# Designing a nanobody against a VRR-NUC domain protein

The target is a VRR-NUC domain-containing protein from *Phascolarctobacterium faecium*.

Target sequence: MERTEKDVERYLCKRVKELGGKAYKFVSPGNAGVPDRVIIIPVQTDLGIGLTYFAEVKKPGELPRPLQKVVMRQMAHKGANVFTVATYEDVDDACEDMKKDRRDIEVAVRYAEKRGVL

Starting nanobody, numbered sequentially along the chain: QVQLVESGGGSVQAGGSLRLSCAASGSNISNAKMGWFRQAPGKEREGVAALRVLTDSTYYADSVKGRFTVSLDNAKNTVYLQMNSLKPEDTALYYCAAQRGFPGGELDPDDVDYWGQGTQVTVSA

The predicted pose of the binder on its target:
């Protein structure tokens, strides 16, 4: 059974929700080539911090189009976290990477709090 | 899981050119940052060039800017390092490297997830 772009997107939304986050549909009228989803992952600290990612979803075997790559590069240069997924494995890998980011930030904040700089 | 296989090393006279290849296999590399490190005898391993596969953003060490070009062939999952105007100080063991996650900028050797075996480049005067 071949997976569609919609199957991959649905799986991404499910796995992000399992992390305690949410993947919102991202639309920027007049700006072609923006990624399909903006993802918010909460970070458990007293600072009210969250991690934000932008995901381009493709069906298996497809790569982002040239315009999409240009837009994602511009977003990344401004500090956005961008990624692409085309398979359930890609989604699982991205979720593990987001979990690592969250863990790393939580550790860093706890260390800073113990040192009295936060 | 990604495997990296380098090729294209060898000996060349100063002023010459070589093209290194790094074929990636296994997992999808679309989100990876890929690049090259080198290590000369008695020196620390240093970053040479890198690119972010998703965005084609590139980085070069100051010592190689204008002489080396990193590029990607998506169809072959292969990263290349075109080395022009080679100098004896470019002599080193060159390693392909890949880092997963969401990094910007140059490759951090502490965050590299996959290393190649290395390929020797020797530049004679």
């Amino acid at each position: 059974m071949e997976r569609t772009e919609k199957d991959v997107e649905r799986y991404l939304c499910k796995r992000v929700k399992e992390l305690g986050g949410k993947a919102y549909k991202f639309v920027s009228p007049g700006n072609a080539g923006v990624p399909d989803r903006v993802i918010i992952i909460p970070v458990q600290t007293d600072l009210g911090i969250g991690l934000t990612y932008f995901a381009e979803v493709k069906k298996p075997g497809e790569l982002p189009r040239p315009l999409q790559k240009v837009v994602m590069r511009q977003m990344a240069h401004k500090g956005a976290n961008v990624f692409t997924v085309a398979t359930y494995e890609d989604v699982d890998d991205a979720c593990e990477d987001m979990k690592k980011d969250r863990r790393d930030i939580e550790v860093a904040v706890r260390y800073a709090e113990k040192r009295g700089v936060l | 899981q990604v495997q990296l296989v380098e090729s294209g090393g060898g000996s060349v006279q100063a002023g010459g050119s070589l093209r290194l290849s790094c074929a990636a296999s296994g997992s999808n590399i679309s989100n990876a940052k890929m690049g090259w490190f080198r290590q000369a005898p008695g020196k620390e391993r240093e970053g040479v060039a890198a690119l972010r596969v998703l965005t084609d953003s590139t980085y070069y060490a100051d010592s190689v800017k204008g002489r080396f070009t990193v590029s990607l062939d998506n169809a072959k999952n292969t990263v290349y390092l075109q080395m022009n105007s080679l100098k004896p100080e470019d002599t080193a063991l060159y390693y392909c490297a890949a880092q997963r996650g969401f990094p910007g900028g140059e490759l951090d050797p502490d965050d590299v997830d996959y290393w190649g075996q290395g390929t020797q480049v020797t530049v004679s005067a």

All structures here, and the effects of all mutations, are computed predictions rather than measurements.

## Candidate 1

Do asparagine in place of the nanobody's Arg100 and tryptophan in place of Phe102, both in CDR3, hurt or help predicted binding?

They hurt greatly. Arg100 forms a salt bridge with target Asp97, and Phe102 nestles among target residues including Tyr53, Phe83 and Met98. Asparagine removes the charge and tryptophan may be too bulky, but the variant cannot be placed reliably, so both reasons are inferences.

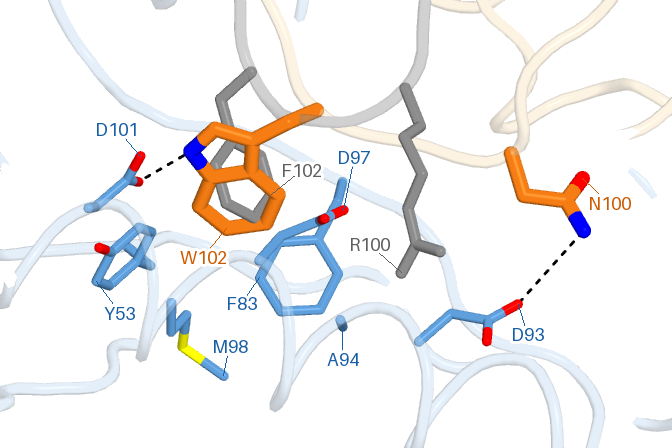
Asn100 and Trp102 near target Tyr53, Phe83 and Asp97, with old side chains gray, new ones orange and target residues blue. The close-ups each come from a single predicted structure, whose polar contacts are dashed; some don't hold up in repeat predictions, and the text doesn't count them.

## Candidate 2

Do phenylalanine in place of Arg52 and glycine in place of Ser57, both in CDR2, impair binding?

Yes, predicted binding is impaired, and the starting design remains the current lead. Arg52 hydrogen-bonds to the backbone of target Val82, while Ser57 grazes target Arg73 and His77. A phenyl ring cannot make that bond and glycine may loosen the loop, though the new arrangement is too uncertain to interpret.

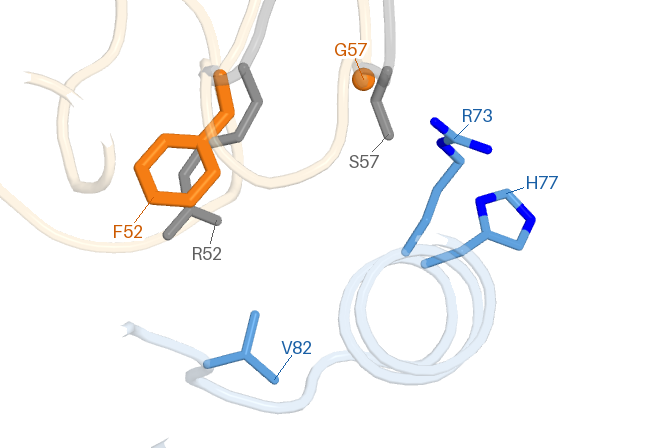
Phe52 and Gly57 with target Arg73, His77 and Val82.

## Candidate 3

Will the target be bound less tightly with aspartate in place of Ser57 and lysine in place of CDR3's Asp111?

No, it is predicted to be bound far more tightly, and both mutations are kept. Where serine made only glancing contact, Asp57 forms a salt bridge with target Arg73 and a hydrogen bond with target His77. Position 111 has no consistent partner before or after, so the acid beside Arg73 is the likelier explanation, although it is not tested alone.

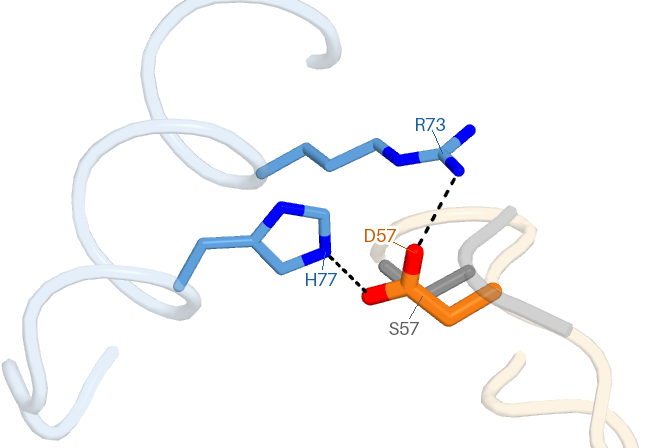
Aspartate in place of Ser57, with target Arg73 and His77.

## Candidate 4

Is the variant with glycine in place of Asp57 and valine in place of CDR3's Gly101 an improvement or a regression over the current lead?

A large regression in predicted binding, with no dependable placement on the target. Glycine cannot supply aspartate's bonds to target Arg73 and His77. Gly101 only brushes target Asp97, but a branched valine might crowd or reshape its loop.

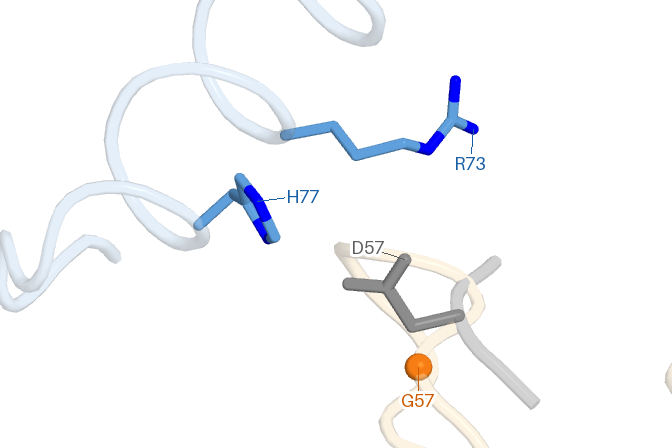
Glycine in place of Asp57, with target Arg73 and His77.

## Candidate 5

Is binding lost with aspartate in place of Asn31 in CDR1 and phenylalanine in place of Asp56 in CDR2?

Yes, predicted binding declines steeply. Asp31 still hydrogen-bonds to target Thr84 but loses asparagine's contact with target Phe83. Phe56 leans against target Arg73, giving up aspartate's salt bridge to target Lys69, and the nanobody shifts. The lost charge pair is one plausible cause.

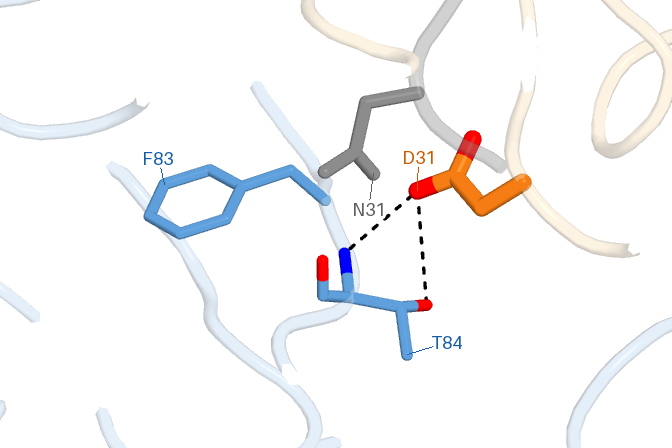
Aspartate in place of Asn31, with target Phe83 and Thr84.

## Candidate 6

Do asparagine in place of CDR1's Ser30 and tyrosine in place of Arg52 hurt or help?

Neither: predicted binding is about the same, and the current lead stays. Asn30 rests against target Thr84, which serine scarcely reaches. Tyr52 preserves the hydrogen bond to the backbone of target Val82, suggesting that position 52 does not need a positive charge.

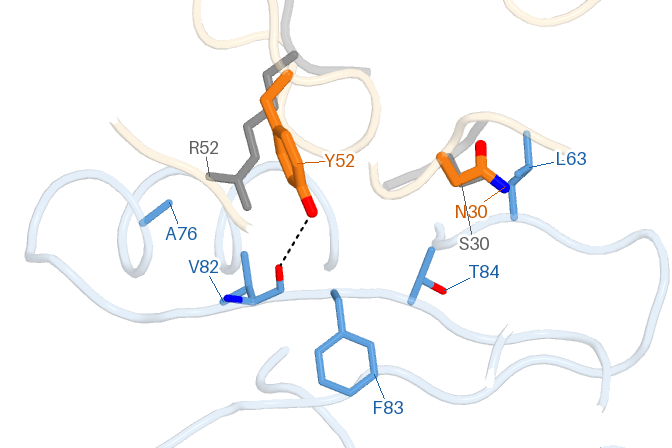
Asn30 and Tyr52 with target Leu63, Val82 and Thr84.

## Candidate 7

Do glutamine in place of Leu54 and isoleucine in place of Asp56, both in CDR2, impair binding?

Yes, predicted binding is severely impaired. Leu54 covers a largely hydrophobic patch of target Met72, Val82, Phe83 and Thr84, whereas polar glutamine offers only a hydrogen bond to the Val82 backbone. Ile56 loses the salt bridge to target Lys69 and hardly reaches target Arg73. Either loss could explain the decline.

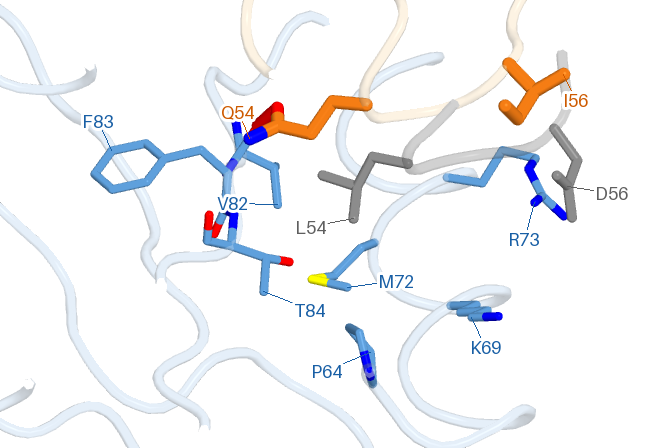
Gln54 and Ile56 with target Lys69, Met72, Arg73 and Val82.

## Candidate 8

Will the target be bound less tightly with tyrosine in place of Asp56 and methionine in place of Phe102?

Yes, far less tightly, according to the prediction. Tyrosine lacks the charge that pairs with target Lys69, and flexible methionine may fill the space by target Tyr53, Phe83 and Met98 less well than a flat ring. No trustworthy structure emerges to check either idea.

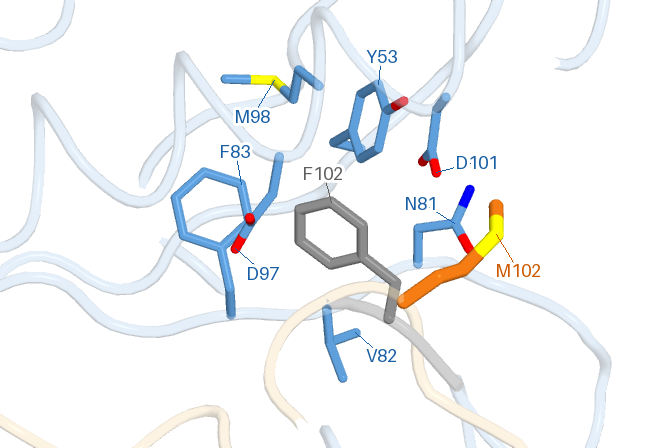
Methionine in place of Phe102, overlaid on the earlier design's pose, with target Tyr53, Phe83 and Met98.

## Candidate 9

Is the variant with phenylalanine in place of Arg52 and arginine in place of CDR3's Pro103 an improvement or a regression?

An improvement in predicted binding, and it becomes the current lead. Proline has no stable target contact, but Arg103 hydrogen-bonds to target Asn81 and forms a salt bridge with target Asp101. Phe52 exchanges a hydrogen bond for nonpolar contact with target Val82, whose backbone now pairs with that of the nanobody's Phe102. Phe52 also appears in the unsuccessful candidate 2, so the accompanying changes evidently matter.

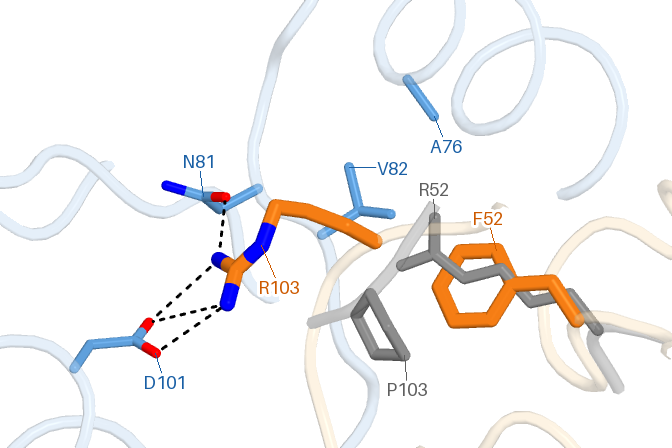
Phe52 and Arg103 with target Asn81, Val82 and Asp101.

## Candidate 10

Is binding lost with serine in place of Asn31 and tyrosine in place of Asp56?

Yes, modelled binding falls sharply. Asn31 touches target Phe83 and hydrogen-bonds to the backbone of target Thr84; the shorter serine merely skims target Val82. Tyr56 lies against target Arg73 without the Lys69 salt bridge, and the nanobody moves. As in candidate 5, the two positions change together, so their costs cannot be separated.

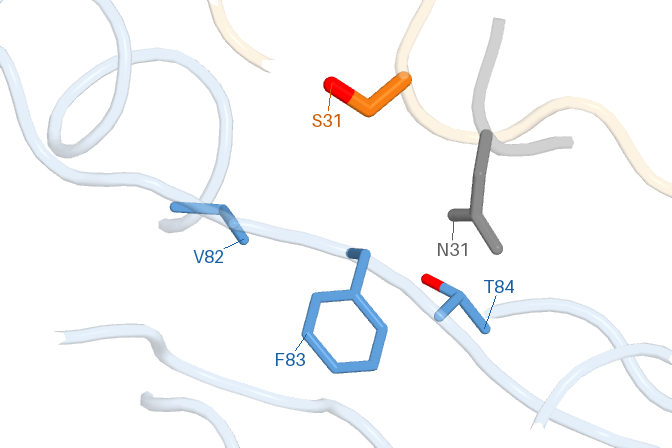
Serine in place of Asn31, with target Val82, Phe83 and Thr84.

## Candidate 11

Do serine in place of Asp57 and proline in place of Arg103, the starting residues, hurt or help?

They hurt predicted binding. Ser57 gives up the bonds to target Arg73 and His77. Pro103 contacts target Ala76 and Val82 but cannot reproduce arginine's bonds to target Asn81 and Asp101. The result supports the joint value of the two charged residues.

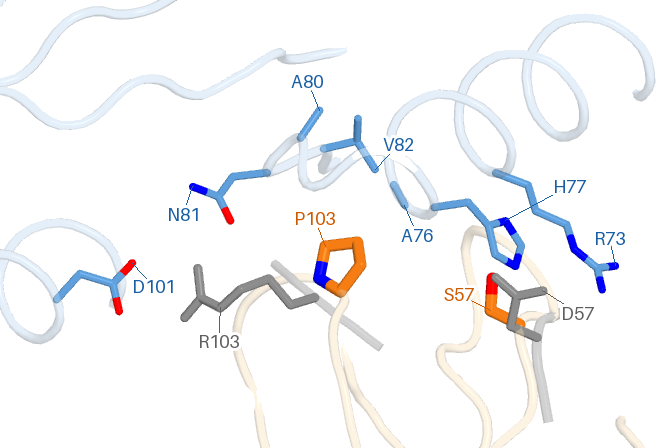
Ser57 and Pro103 with target Arg73, His77, Asn81 and Asp101.

## Candidate 12

Do tryptophan in place of Asp56 and serine in place of Asp57 impair binding?

Yes, predicted binding suffers heavily. CDR2 loses its salt bridges to target Lys69 and Arg73. Trp56 settles against that arginine, while Ser57 finds no lasting partner. A large ring appears to be a poor substitute for acids facing this basic helix.

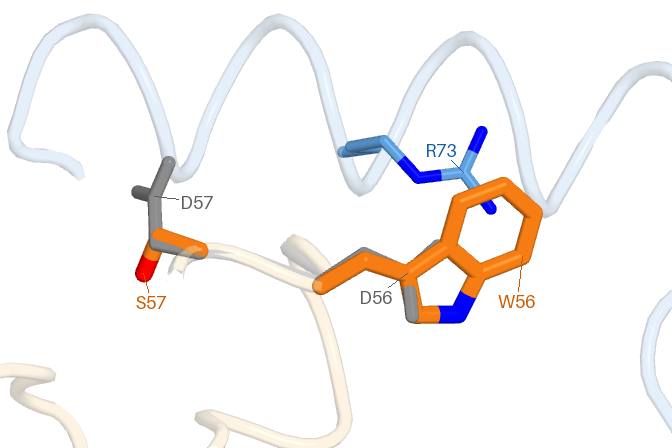
Trp56 and Ser57 near target Arg73, with the old nanobody overlaid on the new pose.

## Candidate 13

Will the target be bound less tightly with asparagine in place of Asp57 and phenylalanine in place of Arg103?

Yes, it is expected to be bound much less tightly. Asparagine resembles aspartate in shape, yet only grazes target Arg73 and His77, which suggests that the charge matters. Phe103 contacts target Leu51, Asp101 and Ile105 but makes none of arginine's polar bonds.

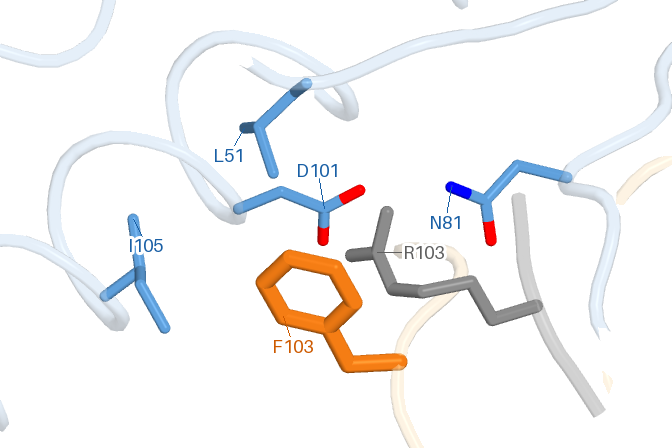
Phenylalanine in place of Arg103, near target Leu51, Asp101 and Ile105, with the old nanobody overlaid on the new pose.

## Candidate 14

Is the variant with glycine in place of CDR2's Thr55 and lysine in place of Asp56 an improvement or a regression?

A regression in computed binding. Glycine loses threonine's packing against target Met72 and Arg73. Lys56 cannot pair with the like-charged target Lys69 and rests on target His77 as the nanobody repositions. The contacts do not make clear why this costs less than the other candidates that replace Asp56.

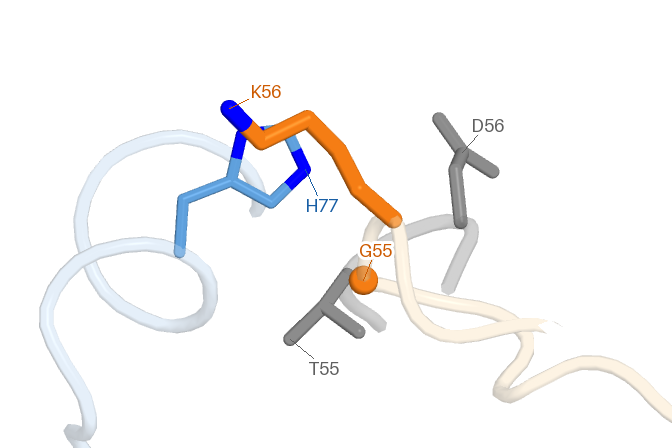
Gly55 and Lys56 near target His77, with the old nanobody overlaid on the new pose.

## Candidate 15

Is binding lost with tyrosine in place of CDR1's Ala32 and valine in place of Thr55?

No, predicted binding improves, and both mutations join the current lead. Valine touches target Met72 and Arg73 just as threonine does, and its methyl in place of a hydroxyl may suit the methionine better. Neither residue at position 32 steadily touches the target. Elsewhere, Asp56 gains a backbone hydrogen bond to target Arg73 and Arg100 a salt bridge with target Asp93, while Asp57 loses its salt bridge. These mixed changes do not clearly explain the gain.

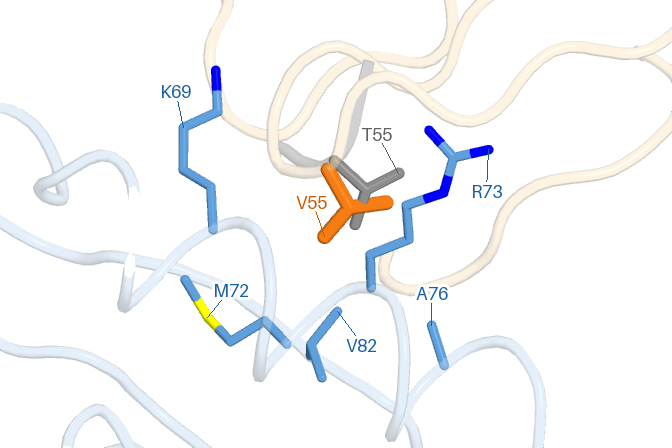
Valine in place of Thr55, with target Met72 and Arg73.

## Candidate 16

Do valine in place of Ser30 and aspartate in place of Leu54 hurt or help?

They hurt predicted binding badly. Val30 makes closer contact with target Thr84 than serine does. Asp54 hydrogen-bonds to that threonine and touches target Pro64, but abandons target Met72, Val82 and Phe83. A charged group probably suits this nonpolar patch poorly.

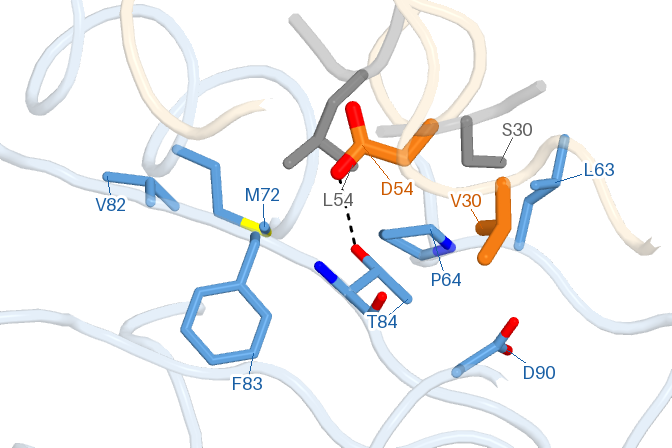
Val30 and Asp54 with target Pro64, Met72, Phe83 and Thr84.

## Candidate 17

Do serine in place of Leu54 and glutamine in place of Val55 impair binding?

Yes, predicted binding is greatly impaired. Small, polar Ser54 touches only target Pro64, leaving leucine's patch. Gln55 keeps valine's contacts and adds hydrogen bonds to target Arg73 and Val82, but Asp56 loses its salt bridge to target Lys69. The new bonds apparently do not make up for these losses.

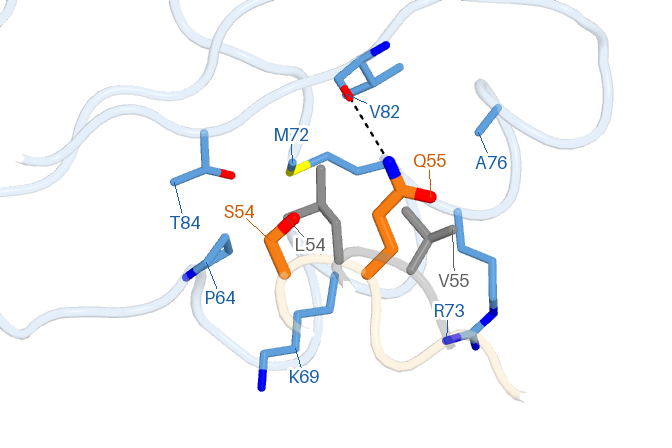
Ser54 and Gln55 with target Pro64, Met72, Arg73 and Val82.

## What the predictions favor

The best design is candidate 15, predicted to bind far better than the start. It carries the new residues Tyr32, Phe52, Val55, Asp57, Arg103 and Lys111.

Its sequence: QVQLVESGGGSVQAGGSLRLSCAASGSNISNYKMGWFRQAPGKEREGVAALFVLVDDTYYADSVKGRFTVSLDNAKNTVYLQMNSLKPEDTALYYCAAQRGFRGGELDPDKVDYWGQGTQVTVSA

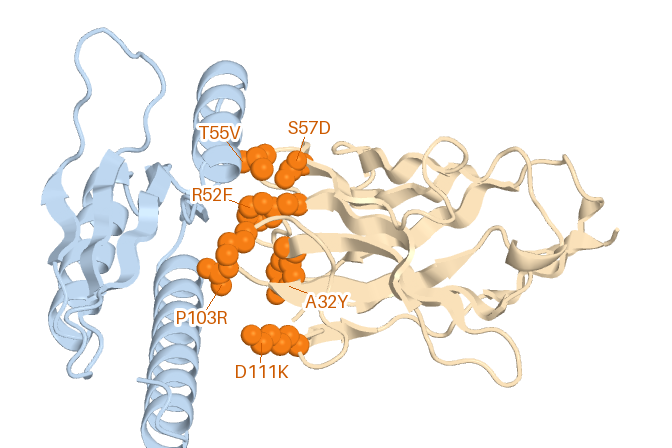
The whole final complex, with the target pale blue, the nanobody pale orange and side chains that differ from the start as orange spheres.

The predictions favor a hydrophobic center flanked by complementary charges, although paired mutations leave each residue's share uncertain. At the center, the nanobody's Leu54 covers target Met72, Val82 and Phe83, supported by nonpolar Phe52 and Val55, while the ring of Phe102 sits against target Tyr53, Phe83 and Met98. Asn31 adds a hydrogen bond to the backbone of target Thr84.

On one flank, acids in CDR2 are favored: Asp56 pairs with target Lys69, and Asp57 hydrogen-bonds to target His77. On the other, basic residues in CDR3 meet the target's acids: Arg100 with Asp93 and Asp97, Arg103 with Asp101 and, in the final complex, Lys111 with Asp104.

The predictions argue against polar or charged residues at nanobody position 54, against replacing Phe102, and against removing the charges at 57 and 103. They also disfavor trading Asp56 for an aromatic, aliphatic or basic side chain, since every candidate that does so fares worse.